Mutating a minibinder against a bacterial cupin

The target was a bacterial cupin, or possibly one domain of it. Its binding site consisted mostly of loops, with a short helical stretch, and mixed acidic side chains with prolines, leucines and exposed backbone.

Target sequence: MGRTHQPGQSEFKATLPENIDWKPFPAFPSSVRLAVVVGQPAEAAPYVIRVKVPSGVKLMPHSHPEDRVYTVISGIFYIGLGDQFDGGKLQAYPPGSVIVLPGDTSHFHWAKSGEYVTQVTAIGPLGLEYLDPNDDPRNRGDHRGDRD

Starting minibinder, 94 residues: MSRRYSDEELVELLREALRKAKEAAGTEDLKPYKMLQEVKRQIEEQTGGKIRVKVYQMIDGSSMYVVKYEGETYRFDDPEEFLEKLRELLRRSR

The predicted pose of the binder on its target:
């Protein structure tokens, strides 16, 4: 009886920090970078991504269908829960923090104290809904032919 | 607060909002998406928070429809199956 591995986990592989492939992500502000480190977030299988958010950038209230585990890699991660952005609800998490975010939980975050990098481990597929459609970069031309 | 819409009116408003949002995909017309958000808000408000609706855009471009009822989560790829479940839950929430 054969055993199959999860996608992207069938062989030993290491990704050094300098080889992380940072790219824009259509569902985030155009200055934010996302890297797929393990798996494919579009598939119903485990994935690992990293998200780099430049100083001052806000990610407005949104939710994901999948459960997510965040690890803070660098910087201070300010995250709050709710349907409306409220700086008074943000909690600060330093590097090394581990945060469980259940699926379907509205949240927002802000690079209030400079750039931060998080790692997200989850079971895909990755989905996203902004509480306010005006906040969804996919509804604007921000990414079309214009990259930071 | 008094209910503004009947259960059937909410289901039909949501169906129409989903249809219009699909037709508006790839355009800059946000009116269907704002209609969708308003209907979702009405459902939550009229049920006293017992029912929440989410409509996800997945990274492959497909949609996932979610209704949450008192700690239970129901997920659908097909909008008509989702709307039928919503109709059932609206009845149970009264």
């Amino acid at each position: 009886m054969g055993r199959t591995h999860q996608p992207g986990q069938s062989e030993f592989k290491a990704t050094l920090p300098e080889n992380i492939d940072w790219k824009p992500f259509p569902a985030f502000p155009s200055s934010v970078r996302l890297a797929v480190v393990v798996g494919q977030p579009a598939e119903a299988a485990p994935y690992v991504i990293r998200v780099k958010v430049p100083s001052g950038v806000k990610l407005m209230p949104h939710s994901h269908p999948e459960d997510r585990v965040y690890t803070v890699i660098s910087g201070i991660f300010y995250i709050g829960l709710g349907d409306q952005f409220d700086g008074g609800k943000l909690q600060a998490y330093p590097p090394g923090s581990v945060i469980v975010l259940p699926g379907d939980t509205s949240h927002f975050h802000w690079a209030k104290s400079g750039e931060y990098v998080t790692q997200v481990t989850a079971i895909g597929p990755l989905g996203l809904e902004y509480l306010d459609p005006n906040d969804d970069p996919r509804n604007r031309g921000d990414h079309r032919g214009d990259r930071d | 607060m008094s209910r503004r819409y009947s259960d059937e009116e909410l289901v039909e408003l949501l169906r129409e909002a989903l249809r219009k949002a699909k037709e508006a995909a790839g355009t800059e017309d946000l009116k269907p998406y704002k209609m969708l958000q308003e209907v979702k808000r009405q459902i939550e408000e009229q049920t006293g928070g017992k029912i929440r609706v989410k409509v996800y855009q997945m990274i492959d471009g497909s949609s996932m429809y979610v209704v949450k009822y008192e700690g239970e989560t129901y997920r659908f790829d097909d909008p008509e199956e989702f709307l039928e479940k919503l109709r059932e839950l609206l009845r149970r929430s009264r």

All structures and binding outcomes described here were predicted by computer, and none was measured in an experiment.

In the starting model, the binder's first strand and the following loop ran alongside target residues L126 to E129. Its second helix lay against target P133 and N139, while its second and third strands reached target P65 and D104. Each variant was made from the best design so far, called the parent, and its mutations were carried forward only if it improved on that parent.

1. Q57E and K68E introduced acidic side chains into the binder's first and second strands. Q57 had paired its backbone with target L128 and rested against R138, while K68 had formed a salt bridge with target D104. The variant was predicted to impair binding. E57 kept those contacts and added a backbone hydrogen bond to target R138, but E68 placed a negative charge beside D104, and binder K54 lost its bond to target S63. Charge repulsion was a plausible cause, although neither mutation was tried alone.

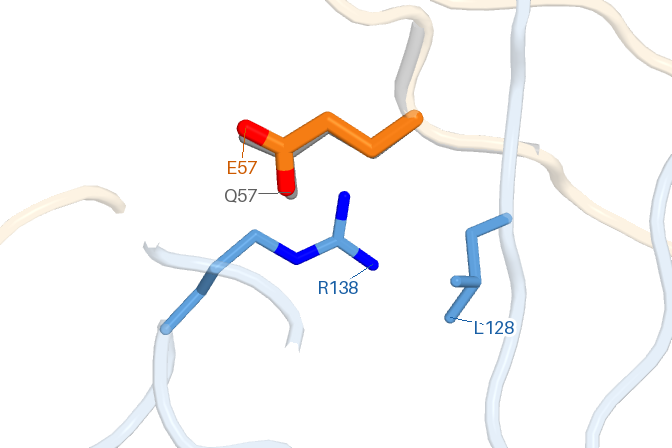
Q57E is shown with target L128 and R138, with the old side chain in gray, the new one in orange and target residues in blue. Here and below, any dashes link polar atoms that lie close in one sampled model; some don't hold up in repeat predictions, and the text doesn't count them.

2. The next variant combined K54Q and R75D. K54 had hydrogen-bonded to target S63 and S106 and touched D104; R75, on the third strand, had bonded to the backbone of target P65 and formed a salt bridge with D104. Together they were predicted to impair binding severely. Q54 only grazed the target, and D75 made no lasting contact. Removing positive charge around the acidic D104, along with those hydrogen bonds, probably accounted for the loss.

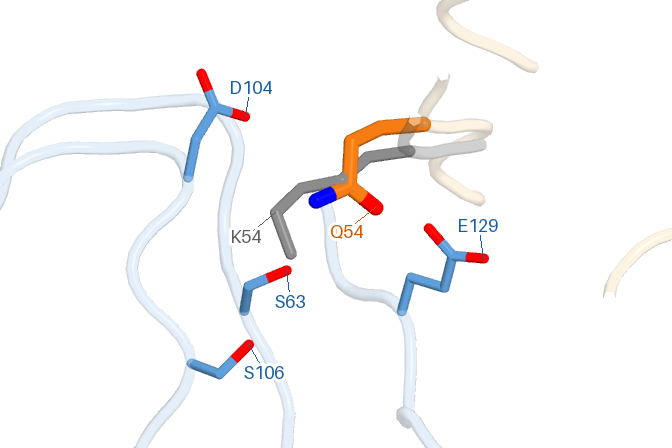
K54Q is shown with target S63, D104, S106 and E129.

3. I59V shortened a side chain in the loop after the first strand, where isoleucine had touched target F25, P41, A42 and L126. This mutation was predicted to improve binding, and the variant became the parent. Valine gave up P41 but retained the other contacts, including a hydrogen bond between its backbone and that of L126. The smaller branched side chain may have fitted this nonpolar patch more comfortably, but the contacts alone did not explain the gain.

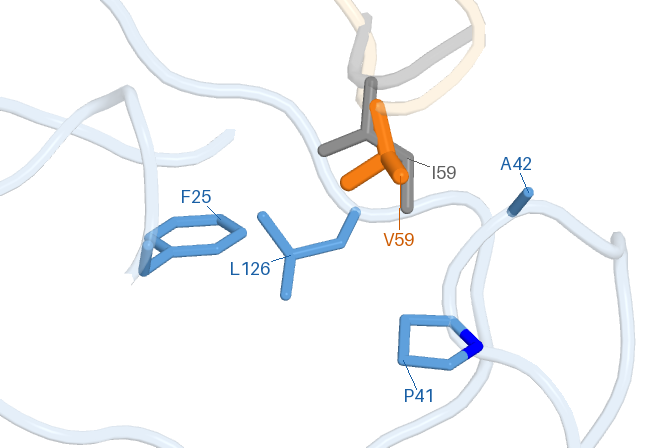
I59V is shown beside target F25, P41, A42 and L126.

4. K54R and Q57R put arginines on the first strand. In the parent, K54 contacted target S63 and D104, while Q57 contacted L128 and R138. The pair was predicted to improve binding and was carried forward. R54 lay against target S63 and D104 and hydrogen-bonded to S106 and the D104 backbone. R57 preserved the backbone bonds and added a salt bridge with target D136 and a hydrogen bond to N139. Arginine's reach and capacity to donate hydrogen bonds apparently outweighed the like charge of nearby target R138, though the credit could not be divided between the mutations.

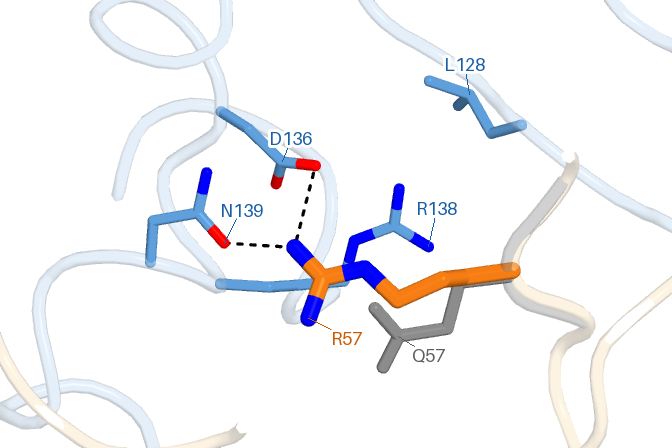
Q57R is shown with target L128, D136, R138 and N139.

5. E28G changed a loop residue that had brushed target N139 and R140, and L30I changed a second-helix residue that had rested on N134 and N139. The combination was predicted to improve binding, so both mutations entered the parent. I30 extended its packing to target P133, while G28 stayed at the fringe of the interface. Closer packing, a more flexible loop or the removal of a negative charge could each have contributed.

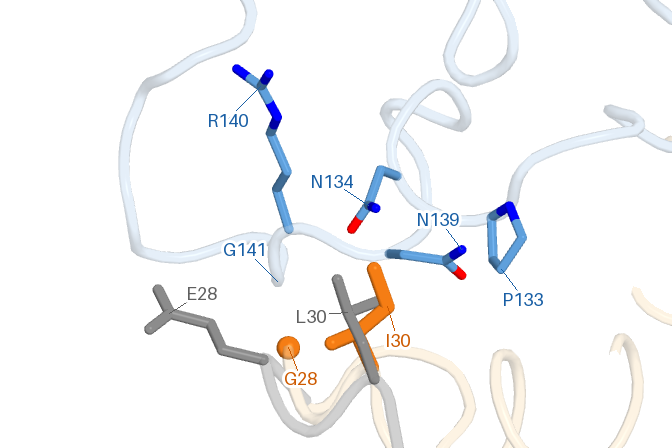
L30I and E28G are shown near target P133, N134, N139, R140 and G141.

6. I30A and Y56S both reduced side-chain size. I30 had covered target P133, N134 and N139. Y56, on the first strand, had nestled against target S63, H64, P65, L128 and E129, hydrogen-bonding to S63, D104 and the H64 backbone. Predicted binding was greatly impaired. A30 scarcely reached N139, and S56 touched only P65 and G127. Lost packing at either position, together with the missing tyrosine bonds, offered a likely explanation.

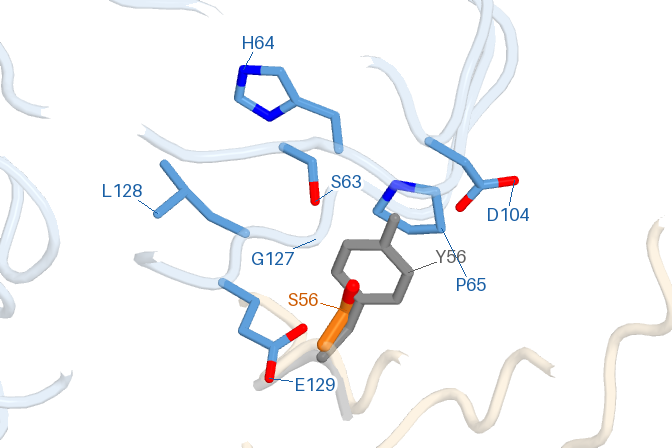
Y56S is shown among target S63, H64, P65, D104, G127, L128 and E129.

7. K40V, in the second helix, and R52A, in the first strand, replaced residues that had formed salt bridges with target E129 and D83, respectively. These mutations were predicted to impair binding. Neither new side chain held a steady contact, and binder Q37 and R54 lost interactions too. Binder R57 picked up a salt bridge with E129, and binder K34 reached target P133 and N134, but these gains seemingly fell short of replacing the original charge pairs.

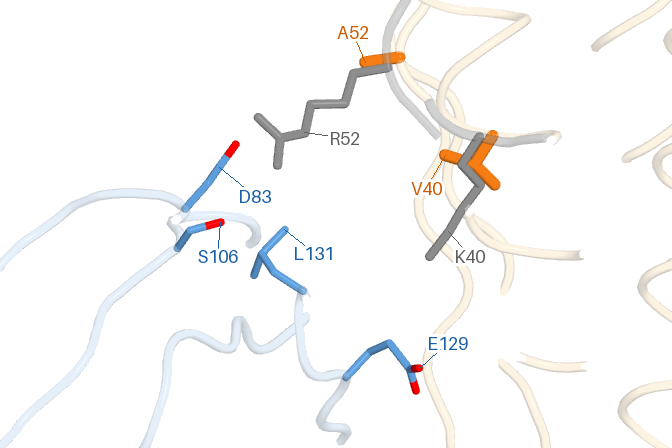
R52A and K40V are shown with target D83, S106, E129 and L131.

8. Y56F removed only the hydroxyl of the tyrosine that had bonded to target S63, H64 and D104. On its own, this change was predicted to impair binding. The ring kept the same packing partners, but the hydrogen bonds disappeared, and binder R54 lost its hold on target S63 and D104. The comparison suggested that the hydroxyl contributed something beyond the ring's packing.

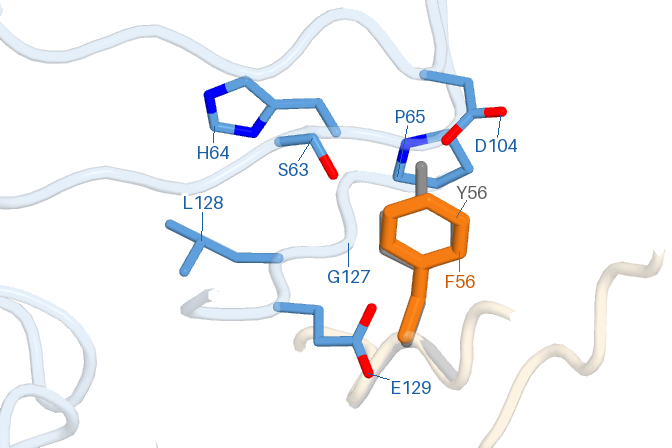
Y56F is shown with target S63, H64, P65, D104, G127, L128 and E129.

9. Y56F was next paired with M58D. Alongside the tyrosine's contacts around target S63, binder M58 had lain against target P65, P125 and G127. The double mutation was predicted to impair binding sharply. F56 again packed without hydrogen bonds, and D58 made only glancing contacts. Because Y56F alone had cost less, the extra damage pointed to M58D, probably because a short, charged side chain suited the nonpolar proline rings poorly.

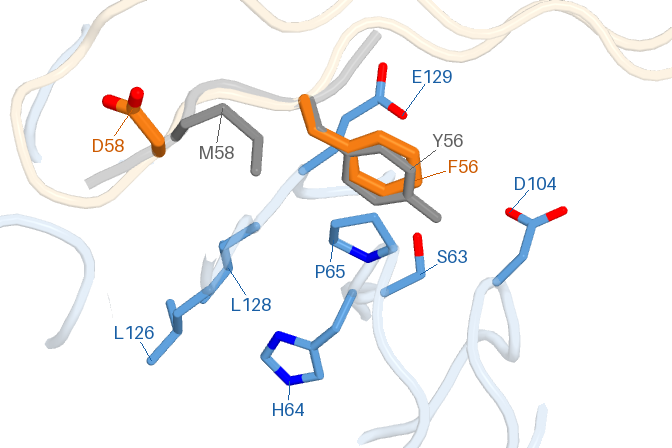
Y56F and M58D are shown with target S63, H64, P65, D104, L126, L128 and E129.

10. K40L and M58I replaced the lysine paired with target E129 and the methionine spanning target P65, P125 and G127. A large impairment of binding was predicted. L40 found no stable partner, while I58 touched P125 and L126 but no longer reached P65. The salt bridge between binder R52 and target D83 also vanished. Methionine's length and flexibility may have mattered, although the lost salt bridges could also have been responsible.

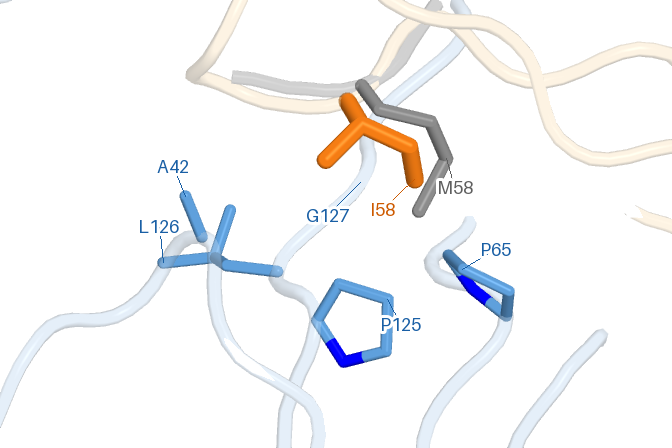
M58I is shown beside target A42, P65, P125, L126 and G127.

11. M58F and R75V altered the methionine on the target prolines and the arginine paired with target D104. This variant was predicted to impair binding strongly. F58 retained the methionine's partners and added target L126, but binder V59 lost both its packing and its backbone bond to L126. V75 had no persistent contact. The rigid ring may have displaced the neighboring loop, though its effect could not be separated from the missing salt bridge.

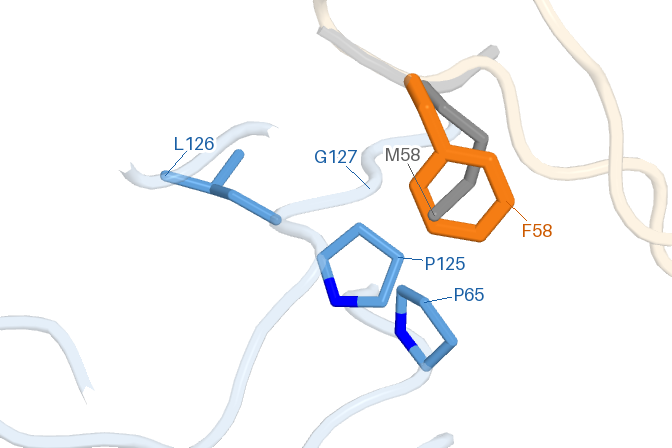
M58F is shown against target P65, P125, L126 and G127.

12. R52Y and R54Q exchanged first-strand arginines for neutral residues. R52 had paired with target D83, and R54 had engaged S63, D104 and S106. The exchange was predicted to impair binding. Y52 merely skimmed target L131, and Q54 made only a hydrogen bond to S63. As in variants 2 and 7, the result was consistent with a preference for long, positive side chains near D83 and D104.

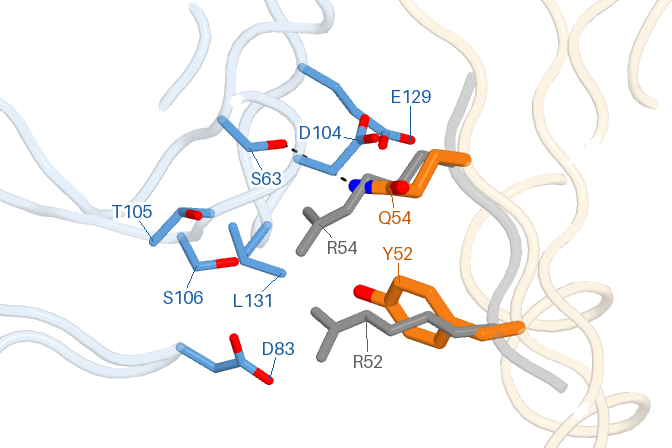
R54Q and R52Y are shown with target S63, D83, D104, T105, S106, E129 and L131.

13. R57I and M58D changed adjacent strand residues. R57 had contacted target L128, D136, R138 and N139, and M58 had covered P65, P125 and G127. The prediction was that binding would be heavily impaired. The variant could not be placed reliably on the target, so its new contacts remained unknown. Losing the arginine's polar interactions together with the methionine's packing may have left the strand poorly anchored.

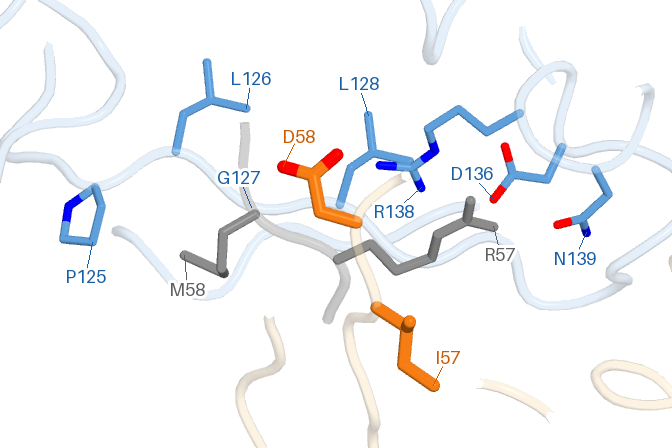
R57I and M58D are shown with the variant laid onto the parent's pose, near target P125 to L128, D136, R138 and N139.

14. Y56T substituted a small hydroxyl-bearing residue for the tyrosine that had reached target S63, H64 and D104. It was predicted to impair binding greatly. T56 touched target P65, G127, L128 and E129 and hydrogen-bonded to E129, but lost the tyrosine's other partners. A hydroxyl so close to the backbone apparently could not stand in for one at the tip of a ring.

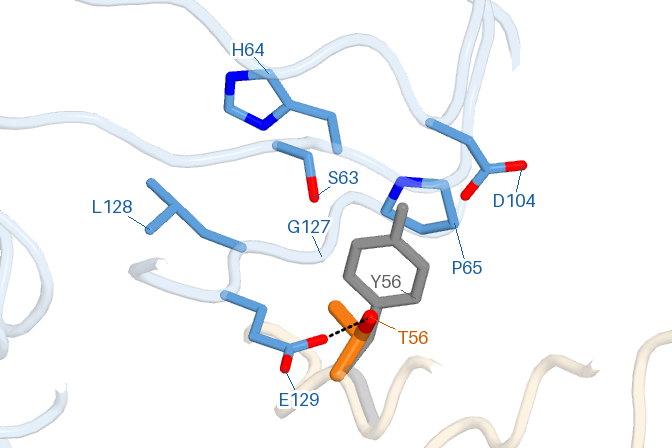
Y56T is shown with target S63, H64, P65, D104, G127, L128 and E129.

15. Y56V put a small nonpolar side chain where the ring had sat between target S63 to P65 and L128 to E129. Binding was predicted to be severely impaired. V56 contacted only P65, G127 and L128, while binder R54 traded target S63 and D104 for D83 and E129. Since valine and threonine each cost more than phenylalanine, the ring's size and shape probably mattered in their own right.

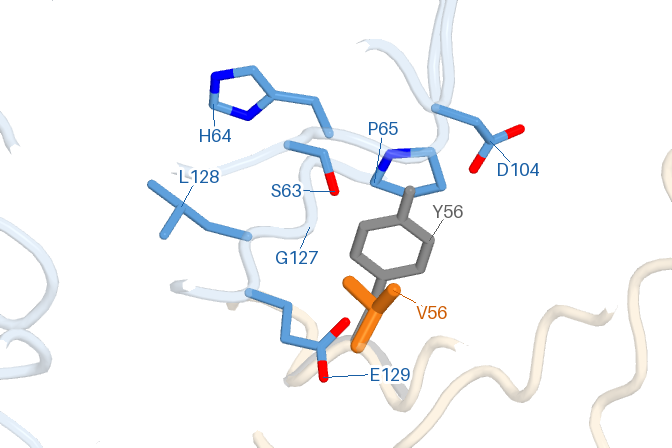
Y56V is shown among target S63, H64, P65, D104, G127, L128 and E129.

16. Y56W enlarged the ring at the position that had hydrogen-bonded to target S63, H64 and D104. Tryptophan was predicted to impair binding. It preserved much of the packing and bonded to S63, but no longer to H64 or D104. Binder K40 and R52 lost their salt bridges, although R54 gained one with target D104. An aromatic ring again seemed to limit the damage, without reproducing tyrosine's geometry.

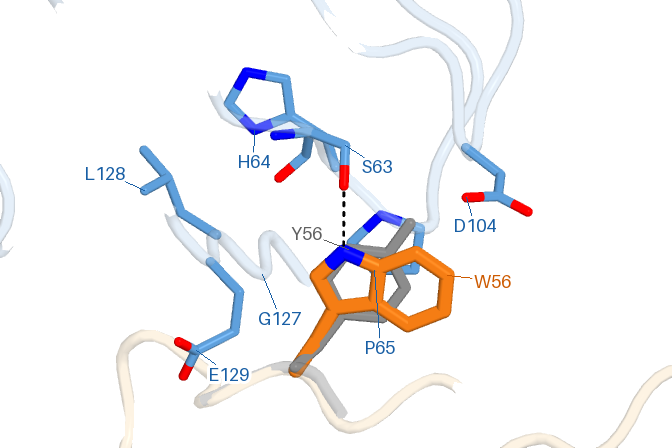
Y56W is shown with target S63, H64, P65, D104, G127, L128 and E129.

17. V59L came with K68H. V59 had touched target F25, A42 and L126, whereas K68 made only slight contact with target D104 in this parent. Predicted binding was essentially unchanged, and the parent was retained. L59 reached target P41 but lost the backbone bond to L126, H68 settled against D104, and binder M58 slipped off target P65. Gains and losses may have roughly cancelled.

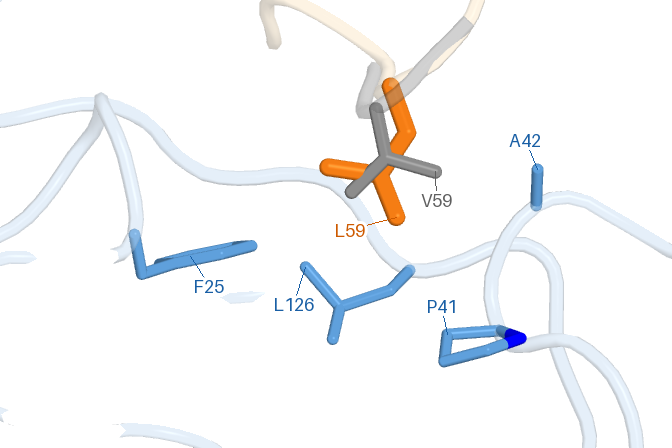
V59L is shown beside target F25, P41, A42 and L126.

The best design overall was variant 5, which carried E28G, L30I, K54R, Q57R and I59V. Together these mutations were predicted to improve binding greatly over the start, and the interface was modelled with confidence.

Final sequence: MSRRYSDEELVELLREALRKAKEAAGTGDIKPYKMLQEVKRQIEEQTGGKIRVRVYRMVDGSSMYVVKYEGETYRFDDPEEFLEKLRELLRRSR

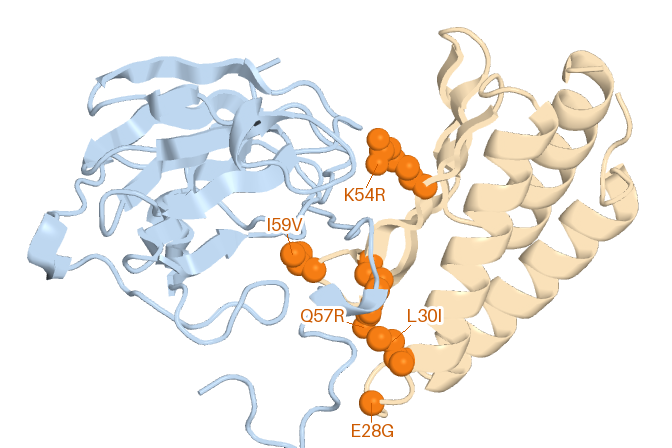
The final complex is shown with the target in pale blue, the binder in pale orange and side chains that differ from the start as orange spheres.

For this target, the predictions favored an interface centered on binder positions 54 to 59, with backbone hydrogen bonds to target L126, L128 and E129. Tyrosine was the best residue tried at 56, combining ring packing with a hydroxyl that reached target S63, H64 and D104. Flexible, nonpolar methionine was favored at 58, against target P65 and P125, although its replacements always came with another mutation. At 59, valine was preferred to isoleucine, and leucine was tolerated alongside K68H.

Around that center, the predictions favored long, positive side chains facing the target's acids: K40 with E129, R52 with D83, R54 and R75 near D104, and R57 with D136. They also favored binder I30, against target P133, together with G28. These preferences came from paired mutations, so individual contributions remained uncertain. The changes to avoid, by the same predictions, were small residues at 56, aspartate at 58, acidic residues near target D104, and combinations that stripped away the surrounding salt bridges.